Substitutions in a nanobody against an HPF/RaiA family protein

The target was an HPF/RaiA family ribosome-associated protein from a Planctomycetota bacterium.

Target sequence: MQENTMDIRIITRHLERTQELVDLATRRAGFAFARFDALVRGLEIRLDDTNGPRGGQGIACLARVHLANGGSMLVEASASSPEEGIARSISRLSGRVRRLATRRHEH

Starting nanobody, numbered sequentially along the chain: QVQLVESGGGLVQPGGRLRLSCAASGFTSTNVIMQWYRQSPGTERELVAAISLKYGDTDYGDSVKGRFTISRDNAKTTVYLEMNSLKPEDTATYYCSAFINFRNYWGRGTQVTVSS

A model of the two together, with the target as the first chain:
Amino acid sequence: MQENTMDIRIITRHLERTQELVDLATRRAGFAFARFDALVRGLEIRLDDTNGPRGGQGIACLARVHLANGGSMLVEASASSPEEGIARSISRLSGRVRRLATRRHEH
Amino acid sequence: QVQLVESGGGLVQPGGRLRLSCAASGFTSTNVIMQWYRQSPGTERELVAAISLKYGDTDYGDSVKGRFTISRDNAKTTVYLEMNSLKPEDTATYYCSAFINFRNYWGRGTQVTVSS
Repeated sequence: MQENTMDIRIITRHLERTQELVDLATRRAGFAFARFDALVRGLEIRLDDTNGPRGGQGIACLARVHLANGGSMLVEASASSPEEGIARSISRLSGRVRRLATRRHEH
Repeated sequence: QVQLVESGGGLVQPGGRLRLSCAASGFTSTNVIMQWYRQSPGTERELVAAISLKYGDTDYGDSVKGRFTISRDNAKTTVYLEMNSLKPEDTATYYCSAFINFRNYWGRGTQVTVSS
């Protein structure tokens, strides 16, 4: 079946965009969003290593979920690694999508 | 086309066990989340368990943790749900799902009834 085929997009600055990061984001999105398939159509994640090798919370993560109605939701997170940034941003987006789904299905 | 066929449902006494199977076909991607959902009349569909076909990591609904186990056989493209210590509250239609490219594909469901 072919409807909305938007893929997960990972965009990186000051760090390498690896297949491992893409696979992680796809897997995390699946665990987070699969139950909301009527509402969610895609995910875009932007990662920027703002501190380089200094450590700490130097990864900036901006994540956007695209909704079936044409809208989107955006979250930002800081993290010590790209993997953590992906996990945090997807978790926050998942919470927002869950709240939206609850309001649409009341009754 | 994606096809998902559940089997293994039935009637079982409280404390019993069942094993559900979901045979999957019709996709070439390996980055797929396979899932079990359940639904009782008058309730919303709830996630029971999920597994990554590519990586094997899992997730479970809180009400089934420690009692249910999801597993995969990638050679057969089949996932299983081992259900132990079954309770009347586990009575539901159980659905297999494949999550691919932000789309769920669903099986027809198999009934599990836990009753004395």

All structures and effects on binding were computed predictions, and none was measured.

1. The variant with Phe99 to Tyr, in the binder's CDR3, was predicted to enhance affinity. Phe99 had packed against target Gly30 and Ala34. Tyrosine kept both and also reached target Phe33, while binder Phe102 picked up target Asp7. The added hydroxyl made no evident hydrogen bond, so the gain probably came from broader packing. This variant became the incumbent, the best design so far and the basis for further substitutions.

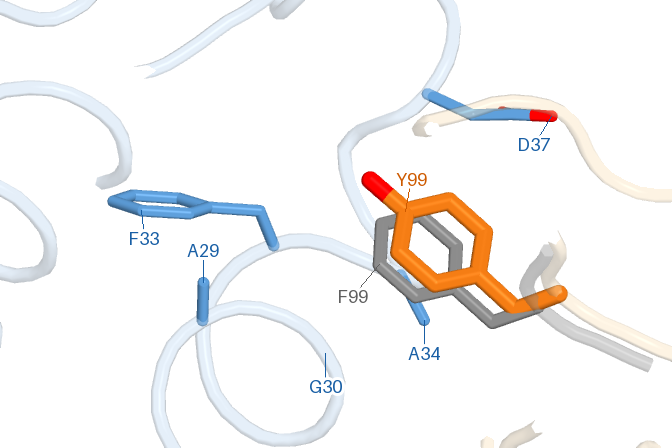
Phe99 to Tyr near target Gly30, Phe33 and Ala34, with the old side chain gray, the new one orange and target residues blue. Only one of the repeated predictions is pictured each time, with dashes for its possible hydrogen bonds; the text goes by what most predictions agree on, which may be fewer bonds.

2. With Gln35 to Tyr, Lys54 to Arg and Asn104 to Tyr adopted, the target was expected to be held more tightly. The pose shifted. In CDR1, where glutamine had only grazed the target, Tyr35 packed on target Gly30 and Ala34 and hydrogen-bonded to the Gly30 backbone. In CDR2, Arg54 lost lysine's salt bridge to target Asp23. In CDR3, position 104 exchanged hydrogen bonds to target Ala34 and Asp37 for a backbone pairing with Asn4 and packing along Asn4, Thr5 and Met6. The new aromatic contacts plausibly outweighed the losses, though this variant could not apportion credit. All three substitutions entered the incumbent.

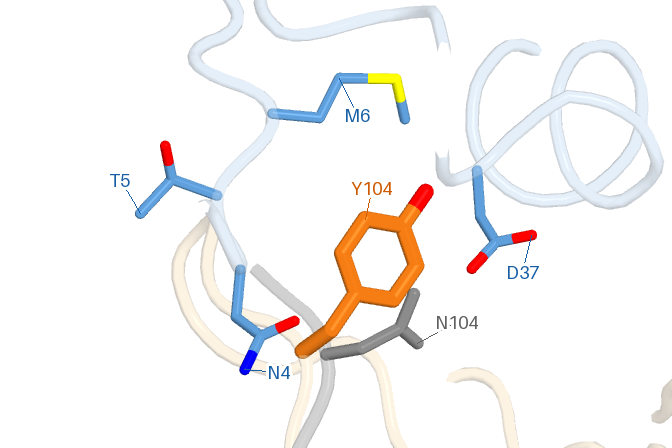
Asn104 to Tyr near target Asn4, Thr5, Met6 and Asp37, with the old binder laid onto the new pose.

3. Introducing Phe102 to Lys in CDR3 sharply lowered predicted binding. Phenylalanine had packed on Asp7 and Ile8 in a target strand. Lysine kept the backbone hydrogen bond to target Met6 and formed a salt bridge with Asp7, but lost Ile8. The pose shifted, and binder Ile33 left target Gly30 and Phe31. An added charge pair apparently could not repay the lost hydrophobic packing, and Phe102 stayed.

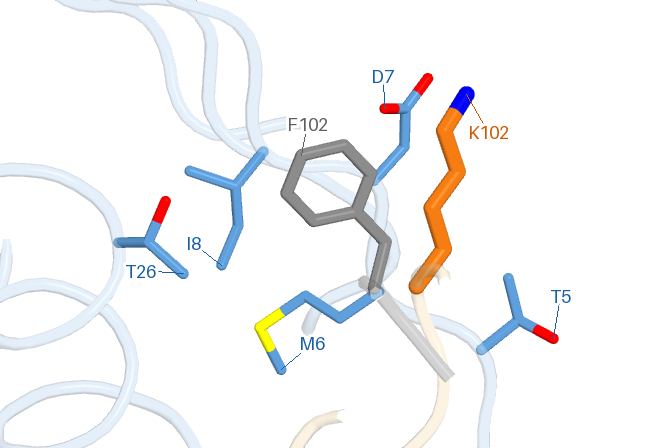
Phe102 to Lys beside target Met6, Asp7 and Ile8.

4. Once Thr30 to Ser was introduced in CDR1, the nanobody was modelled as neither an appreciably tighter nor a weaker binder. Neither residue made steady contact with the target, so removing a methyl group presumably mattered little. The incumbent was unchanged.

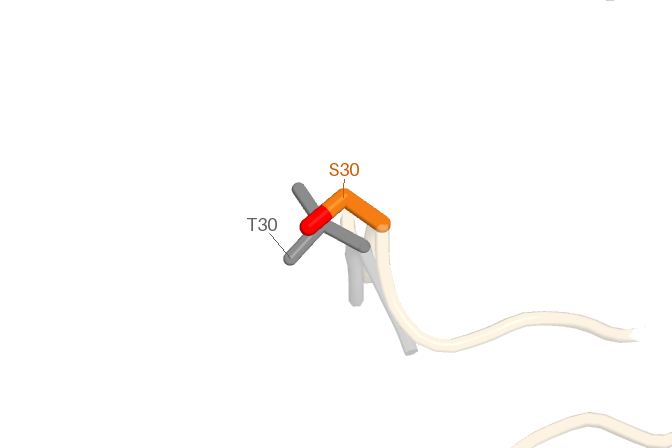
Thr30 to Ser, with no target residue near enough to be drawn.

5. The variant combining Tyr35 to Trp, Asp57 to Glu and Tyr104 to Val was predicted to reduce affinity greatly. In a shifted pose, the bulkier Trp35 hydrogen-bonded to the backbone of target Arg27 instead of Gly30. Glu57, in CDR2, lost aspartate's salt bridge to target Arg27 and its packing on Phe31, despite carrying the same charge. Val104 kept the backbone pairing but packed only on target Met6. Any of these changes could have contributed, and none was kept.

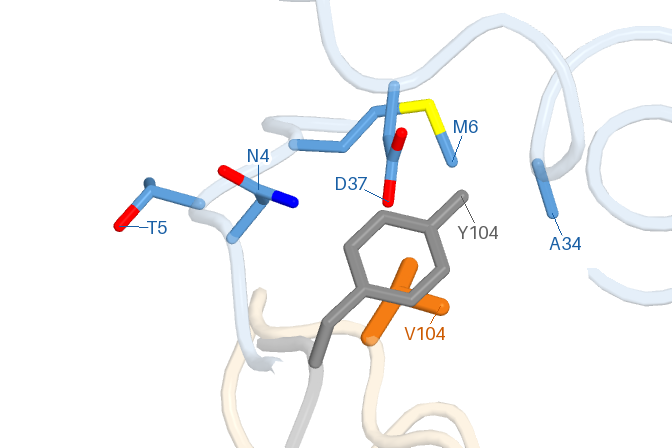
Tyr104 to Val near target Asn4, Thr5 and Met6.

6. With Tyr104 to Asn adopted alone, the target was expected to be held far more weakly. Restoring the original residue removed the backbone pairing with target Asn4 and the packing from Asn4 to Met6, leaving only glancing contacts. Binder Tyr99 and Phe102 also lost some packing. This reversal showed that the modelled interface now depended on Tyr104, probably because its broad ring supported the target's N-terminal loop. Tyrosine was retained.

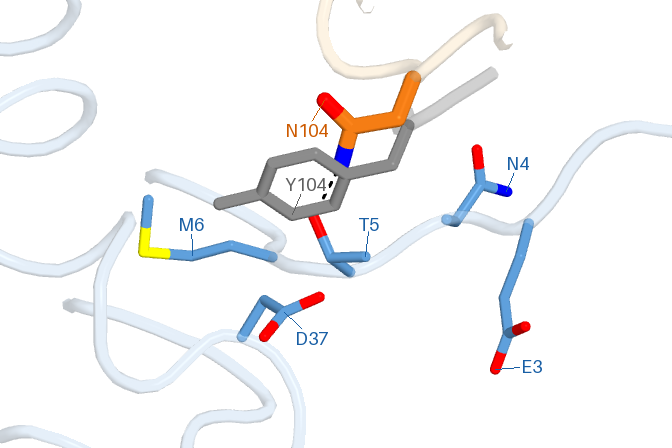
Tyr104 to Asn near target Glu3, Asn4, Thr5 and Met6.

7. Introducing Asn31 to Ser, Tyr35 to Gln and Tyr99 to Trp lowered predicted binding severely. No reliable pose emerged, so only the former contacts could be examined. Binder Asn31 had touched target Asp23, and Tyr35 had gripped Gly30. In the incumbent's pose, Tyr99 hydrogen-bonded to the backbone of target Met6 and packed on Met6, Thr26 and Gly30. Disturbing both tyrosines may have undone this central patch. The variant was dropped.

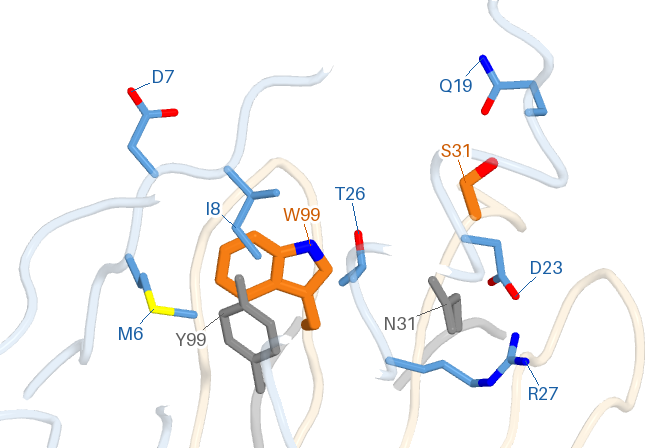
Tyr99 to Trp and Asn31 to Ser near target Met6, Asp23 and Thr26.

8. Once Ile33 to Pro, Tyr35 to His and Asp59 to Gln were introduced, the nanobody became a much weaker binder in the prediction. Its placement was uncertain. Binder Ile33 had covered Arg27, Gly30 and Phe31 on the target helix, and Asp59, in CDR2, had formed a salt bridge with target Arg35. Proline restricts the backbone, histidine has a shorter reach than tyrosine, and glutamine lacks charge. These possible causes could not be separated, and the incumbent stood.

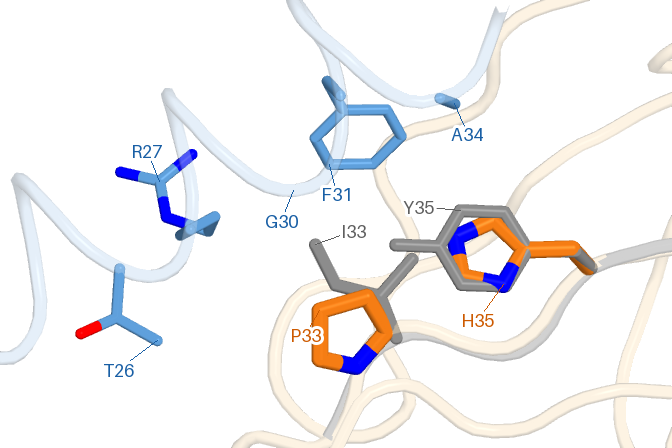
Ile33 to Pro and Tyr35 to His, laid onto the earlier pose, near target Arg27, Gly30, Phe31 and Ala34.

9. The variant with Tyr35 to His, Asp59 to Gln and Tyr104 to Gln was computed to reduce affinity greatly. Again no dependable pose was found, this time with binder Ile33 intact. The substitutions altered the contact with target Gly30, the charge facing Arg35 and the ring along Asn4 to Met6. The result agreed with a need for Tyr104 but did not isolate it, and nothing was carried forward.

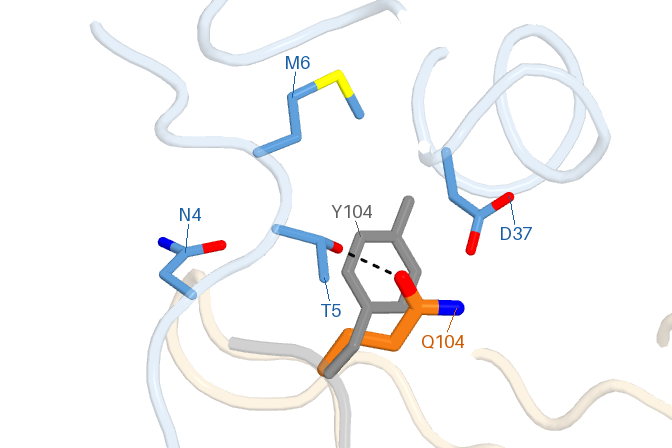
Tyr104 to Gln near target Asn4, Thr5 and Met6.

10. With Ser52 to Leu, Tyr99 to Ser and Phe102 to Tyr adopted, the target was expected to be held far more weakly. The complex could not be modelled with confidence. Binder Ser52, in CDR2, had touched target Phe31. Serine at 99 removed the ring between target Met6 and the helix, while tyrosine at 102 added a hydroxyl to the ring that had met Ile8. Losing Tyr99 was a plausible but unproven cause. The incumbent remained.

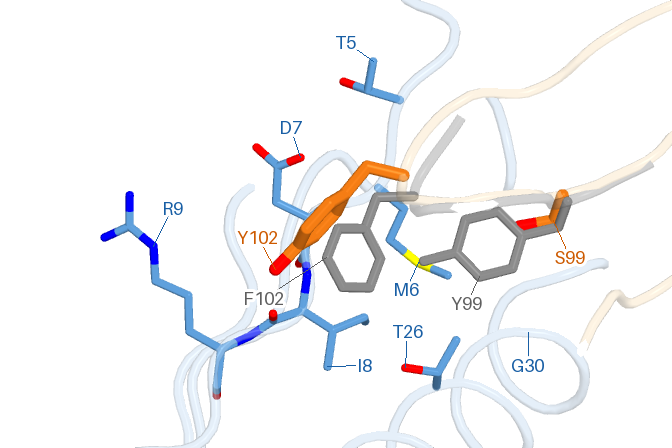
Phe102 to Tyr and Tyr99 to Ser, laid onto the earlier pose, near target Met6, Ile8 and Thr26.

11. Introducing Asn31 to Arg, Asp57 to Gly and Tyr99 to Val sharply lowered predicted binding and left no trustworthy pose. Arginine might have complemented target Asp23, but glycine removed the carboxylate paired with target Arg27, and valine had no hydroxyl to offer the Met6 backbone. Which substitution mattered most was unresolved, and all were discarded.

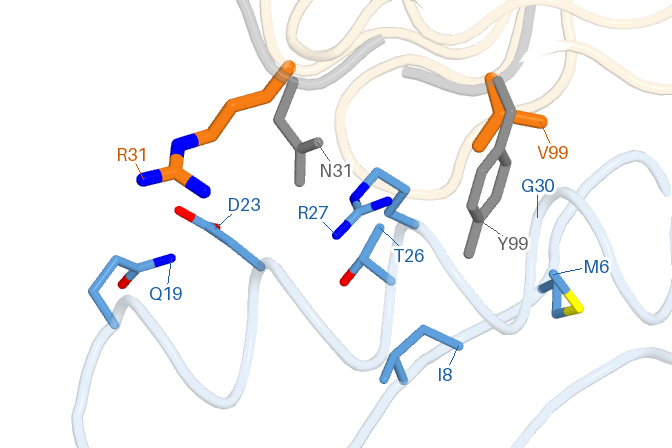
Tyr99 to Val and Asn31 to Arg, laid onto the earlier pose, near target Met6, Asp23 and Thr26.

12. Once Thr30 to Ser, Ile33 to Leu and Ser52 to Tyr were introduced, the nanobody became a tighter binder in the prediction. Ser30 still made no steady contact. Leu33 kept target Gly30 and Phe31 and traded Arg27 for Thr26, while Tyr52 covered both Arg27 and Phe31. Binder Asn31 gained a hydrogen bond to target Asp23 and packing on Thr26, and Tyr99 exchanged target Gly30 for Ile8. Since Ser30 alone had been neutral, fuller coverage of the helix by Leu33 and Tyr52 was the likelier explanation. All three joined the incumbent.

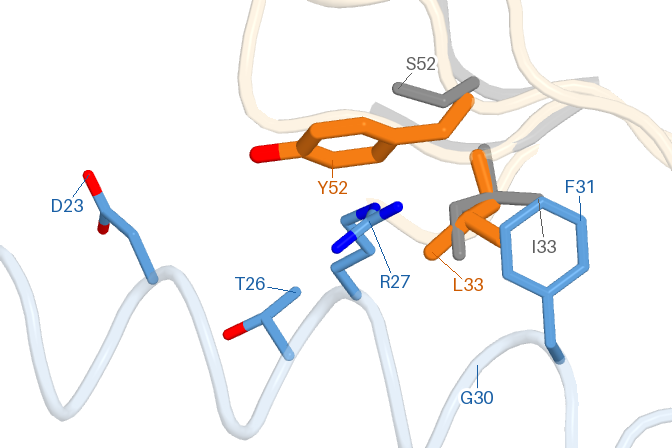
Ile33 to Leu and Ser52 to Tyr against target Thr26, Arg27, Gly30 and Phe31.

13. The Tyr52 to Val variant was predicted to reduce affinity greatly. Valine still touched target Arg27 and Phe31, so its own partners did not explain the drop. However, binder Asn31 lost packing on target Asp23 and Thr26, and Leu33 lost Thr26. The large ring may have helped seat these CDR1 residues on the helix. Tyr52 was kept.

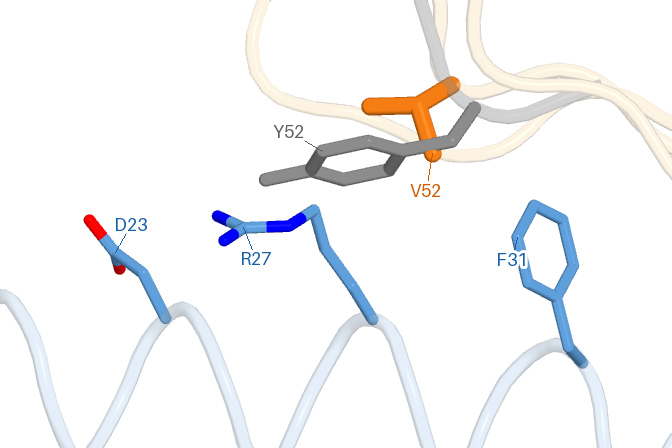
Tyr52 to Val near target Asp23, Arg27 and Phe31.

14. With Tyr52 to Arg, Asp59 to Glu and Tyr99 to Trp adopted, the target was expected to be held much more weakly. No convincing pose resulted. Arginine brought positive charge toward target Arg27, glutamate lengthened the partner of target Arg35, and tryptophan enlarged the ring beside target Met6, Ile8 and Thr26. Repulsion or crowding could have been responsible, and the variant was set aside.

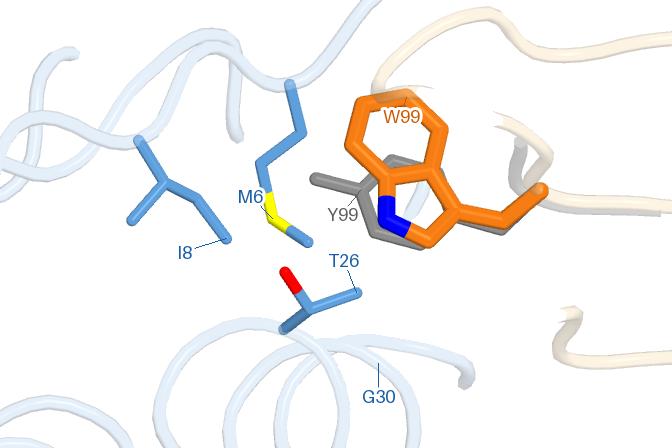
Tyr99 to Trp, laid onto the earlier pose, near target Met6, Ile8 and Thr26.

15. Introducing Tyr99 to His, Phe102 to Gly and Tyr104 to Val lowered computed binding steeply. His99 kept the hydrogen bond to target Met6 but packed only on Ile8. Gly102 paired with the backbone of target Ile8 instead of Met6 and lost all packing, while Val104 retained only its contact with target Met6. Polar contacts gained elsewhere apparently could not replace the surface of the CDR3 rings. The incumbent stayed.

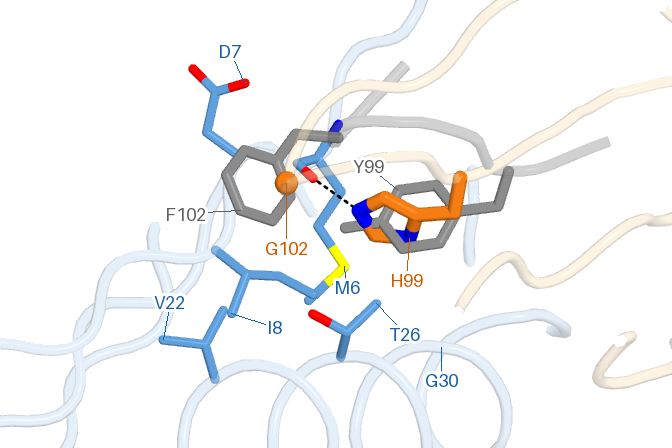
Tyr99 to His and Phe102 to Gly near target Met6, Asp7, Ile8 and Thr26.

16. Once Tyr52 to Arg was introduced alone, the nanobody was modelled as a far weaker binder. This substitution sufficed to leave the pose undetermined, so it could also have accounted for variant 14. It removed the ring lying on target Arg27 and Phe31 and probably set like charges close together. It was not retained.

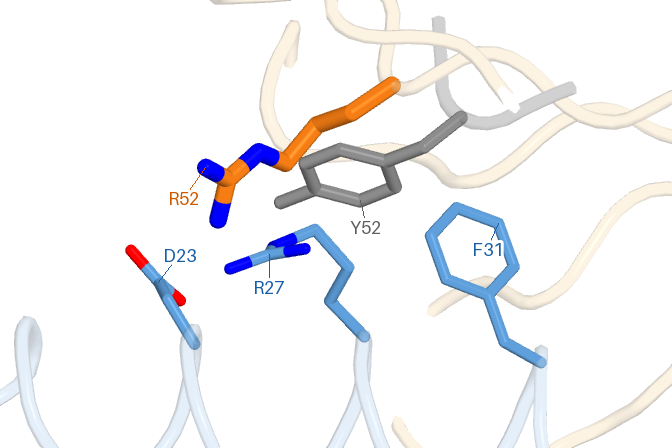
Tyr52 to Arg near target Asp23, Arg27 and Phe31.

17. The variant with Tyr35 to Arg, Tyr52 to Trp and Phe102 to Tyr was predicted to reduce affinity greatly. It had no reliable placement. Arginine put a charge where a ring had met target Gly30 and Ala34, and the other substitutions enlarged the rings facing target Phe31 and Ile8. Their separate effects remained unknown, and the incumbent was unchanged.

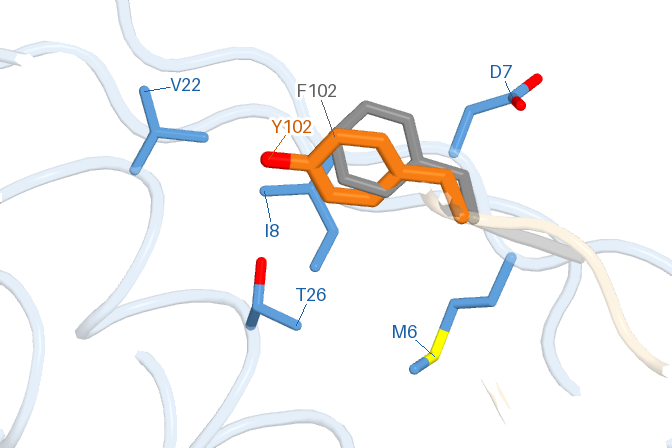
Phe102 to Tyr, laid onto the earlier pose, near target Met6, Asp7 and Ile8.

18. With Leu33 to Ser, Asp59 to Ile and Phe102 to Pro adopted, the target was expected to be held more weakly. Ser33 gave up leucine's packing and only brushed the helix. Ile59 kept target Phe31 but lost the salt bridge to Arg35. Pro102 preserved the backbone bond to target Met6 and contact with Asp7 but lost Ile8. Binder Asn101 took up Ile8 instead, perhaps explaining why the drop was milder than in other variants altering position 102. These substitutions were not kept.

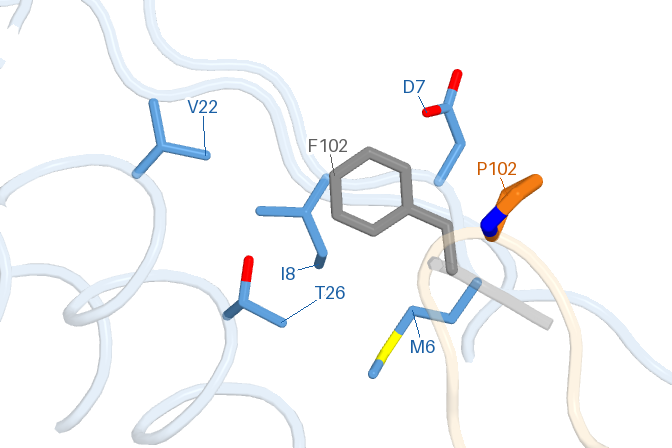
Phe102 to Pro near target Met6, Asp7 and Ile8.

The best design overall was variant 12, with a confidently modelled interface and far better predicted binding than the starting nanobody. It carried Thr30 to Ser, Ile33 to Leu, Gln35 to Tyr, Ser52 to Tyr, Lys54 to Arg, Phe99 to Tyr and Asn104 to Tyr.

Final sequence: QVQLVESGGGLVQPGGRLRLSCAASGFTSSNVLMYWYRQSPGTERELVAAIYLRYGDTDYGDSVKGRFTISRDNAKTTVYLEMNSLKPEDTATYYCSAYINFRYYWGRGTQVTVSS

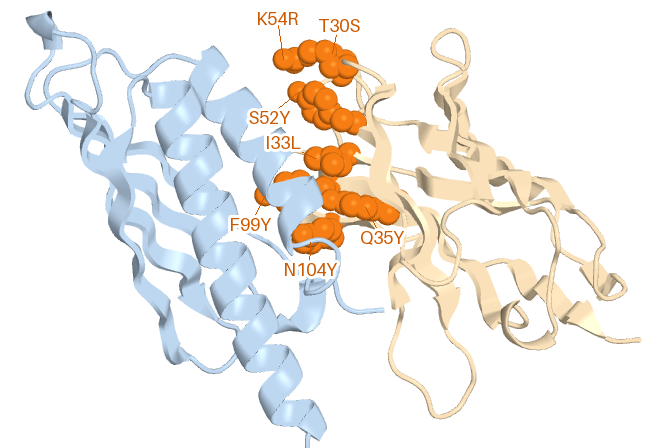
The whole final complex, with the target pale blue, the binder pale orange and side chains differing from the start as orange spheres.

The predictions favored a binder that covered both the target's N-terminal segment and its helix around Gly30. In CDR3, this meant Tyr104 along target Asn4 to Met6, Phe102 on Asp7 and Ile8, and Tyr99 spanning Met6, Ile8 and Thr26, all secured by hydrogen bonds to the target backbone. On the helix, they favored aliphatic Leu33 and aromatic Tyr35 and Tyr52 over target Thr26, Arg27, Gly30 and Phe31. Around this packing, binder Asn31 and Arg54 met target Asp23, while Asp57 and Asp59 paired with target Arg27 and Arg35, although none of these polar residues was tested alone. Binder position 30 accepted either threonine or serine.

The clearest things to avoid, by prediction, were lysine at binder position 102, asparagine at 104, and valine or arginine at 52. Variants that replaced Tyr35 or Tyr99 also fared badly, though always alongside other substitutions. Overall, the predictions favored keeping well-fitted rings against this target over exchanging them for smaller or charged side chains.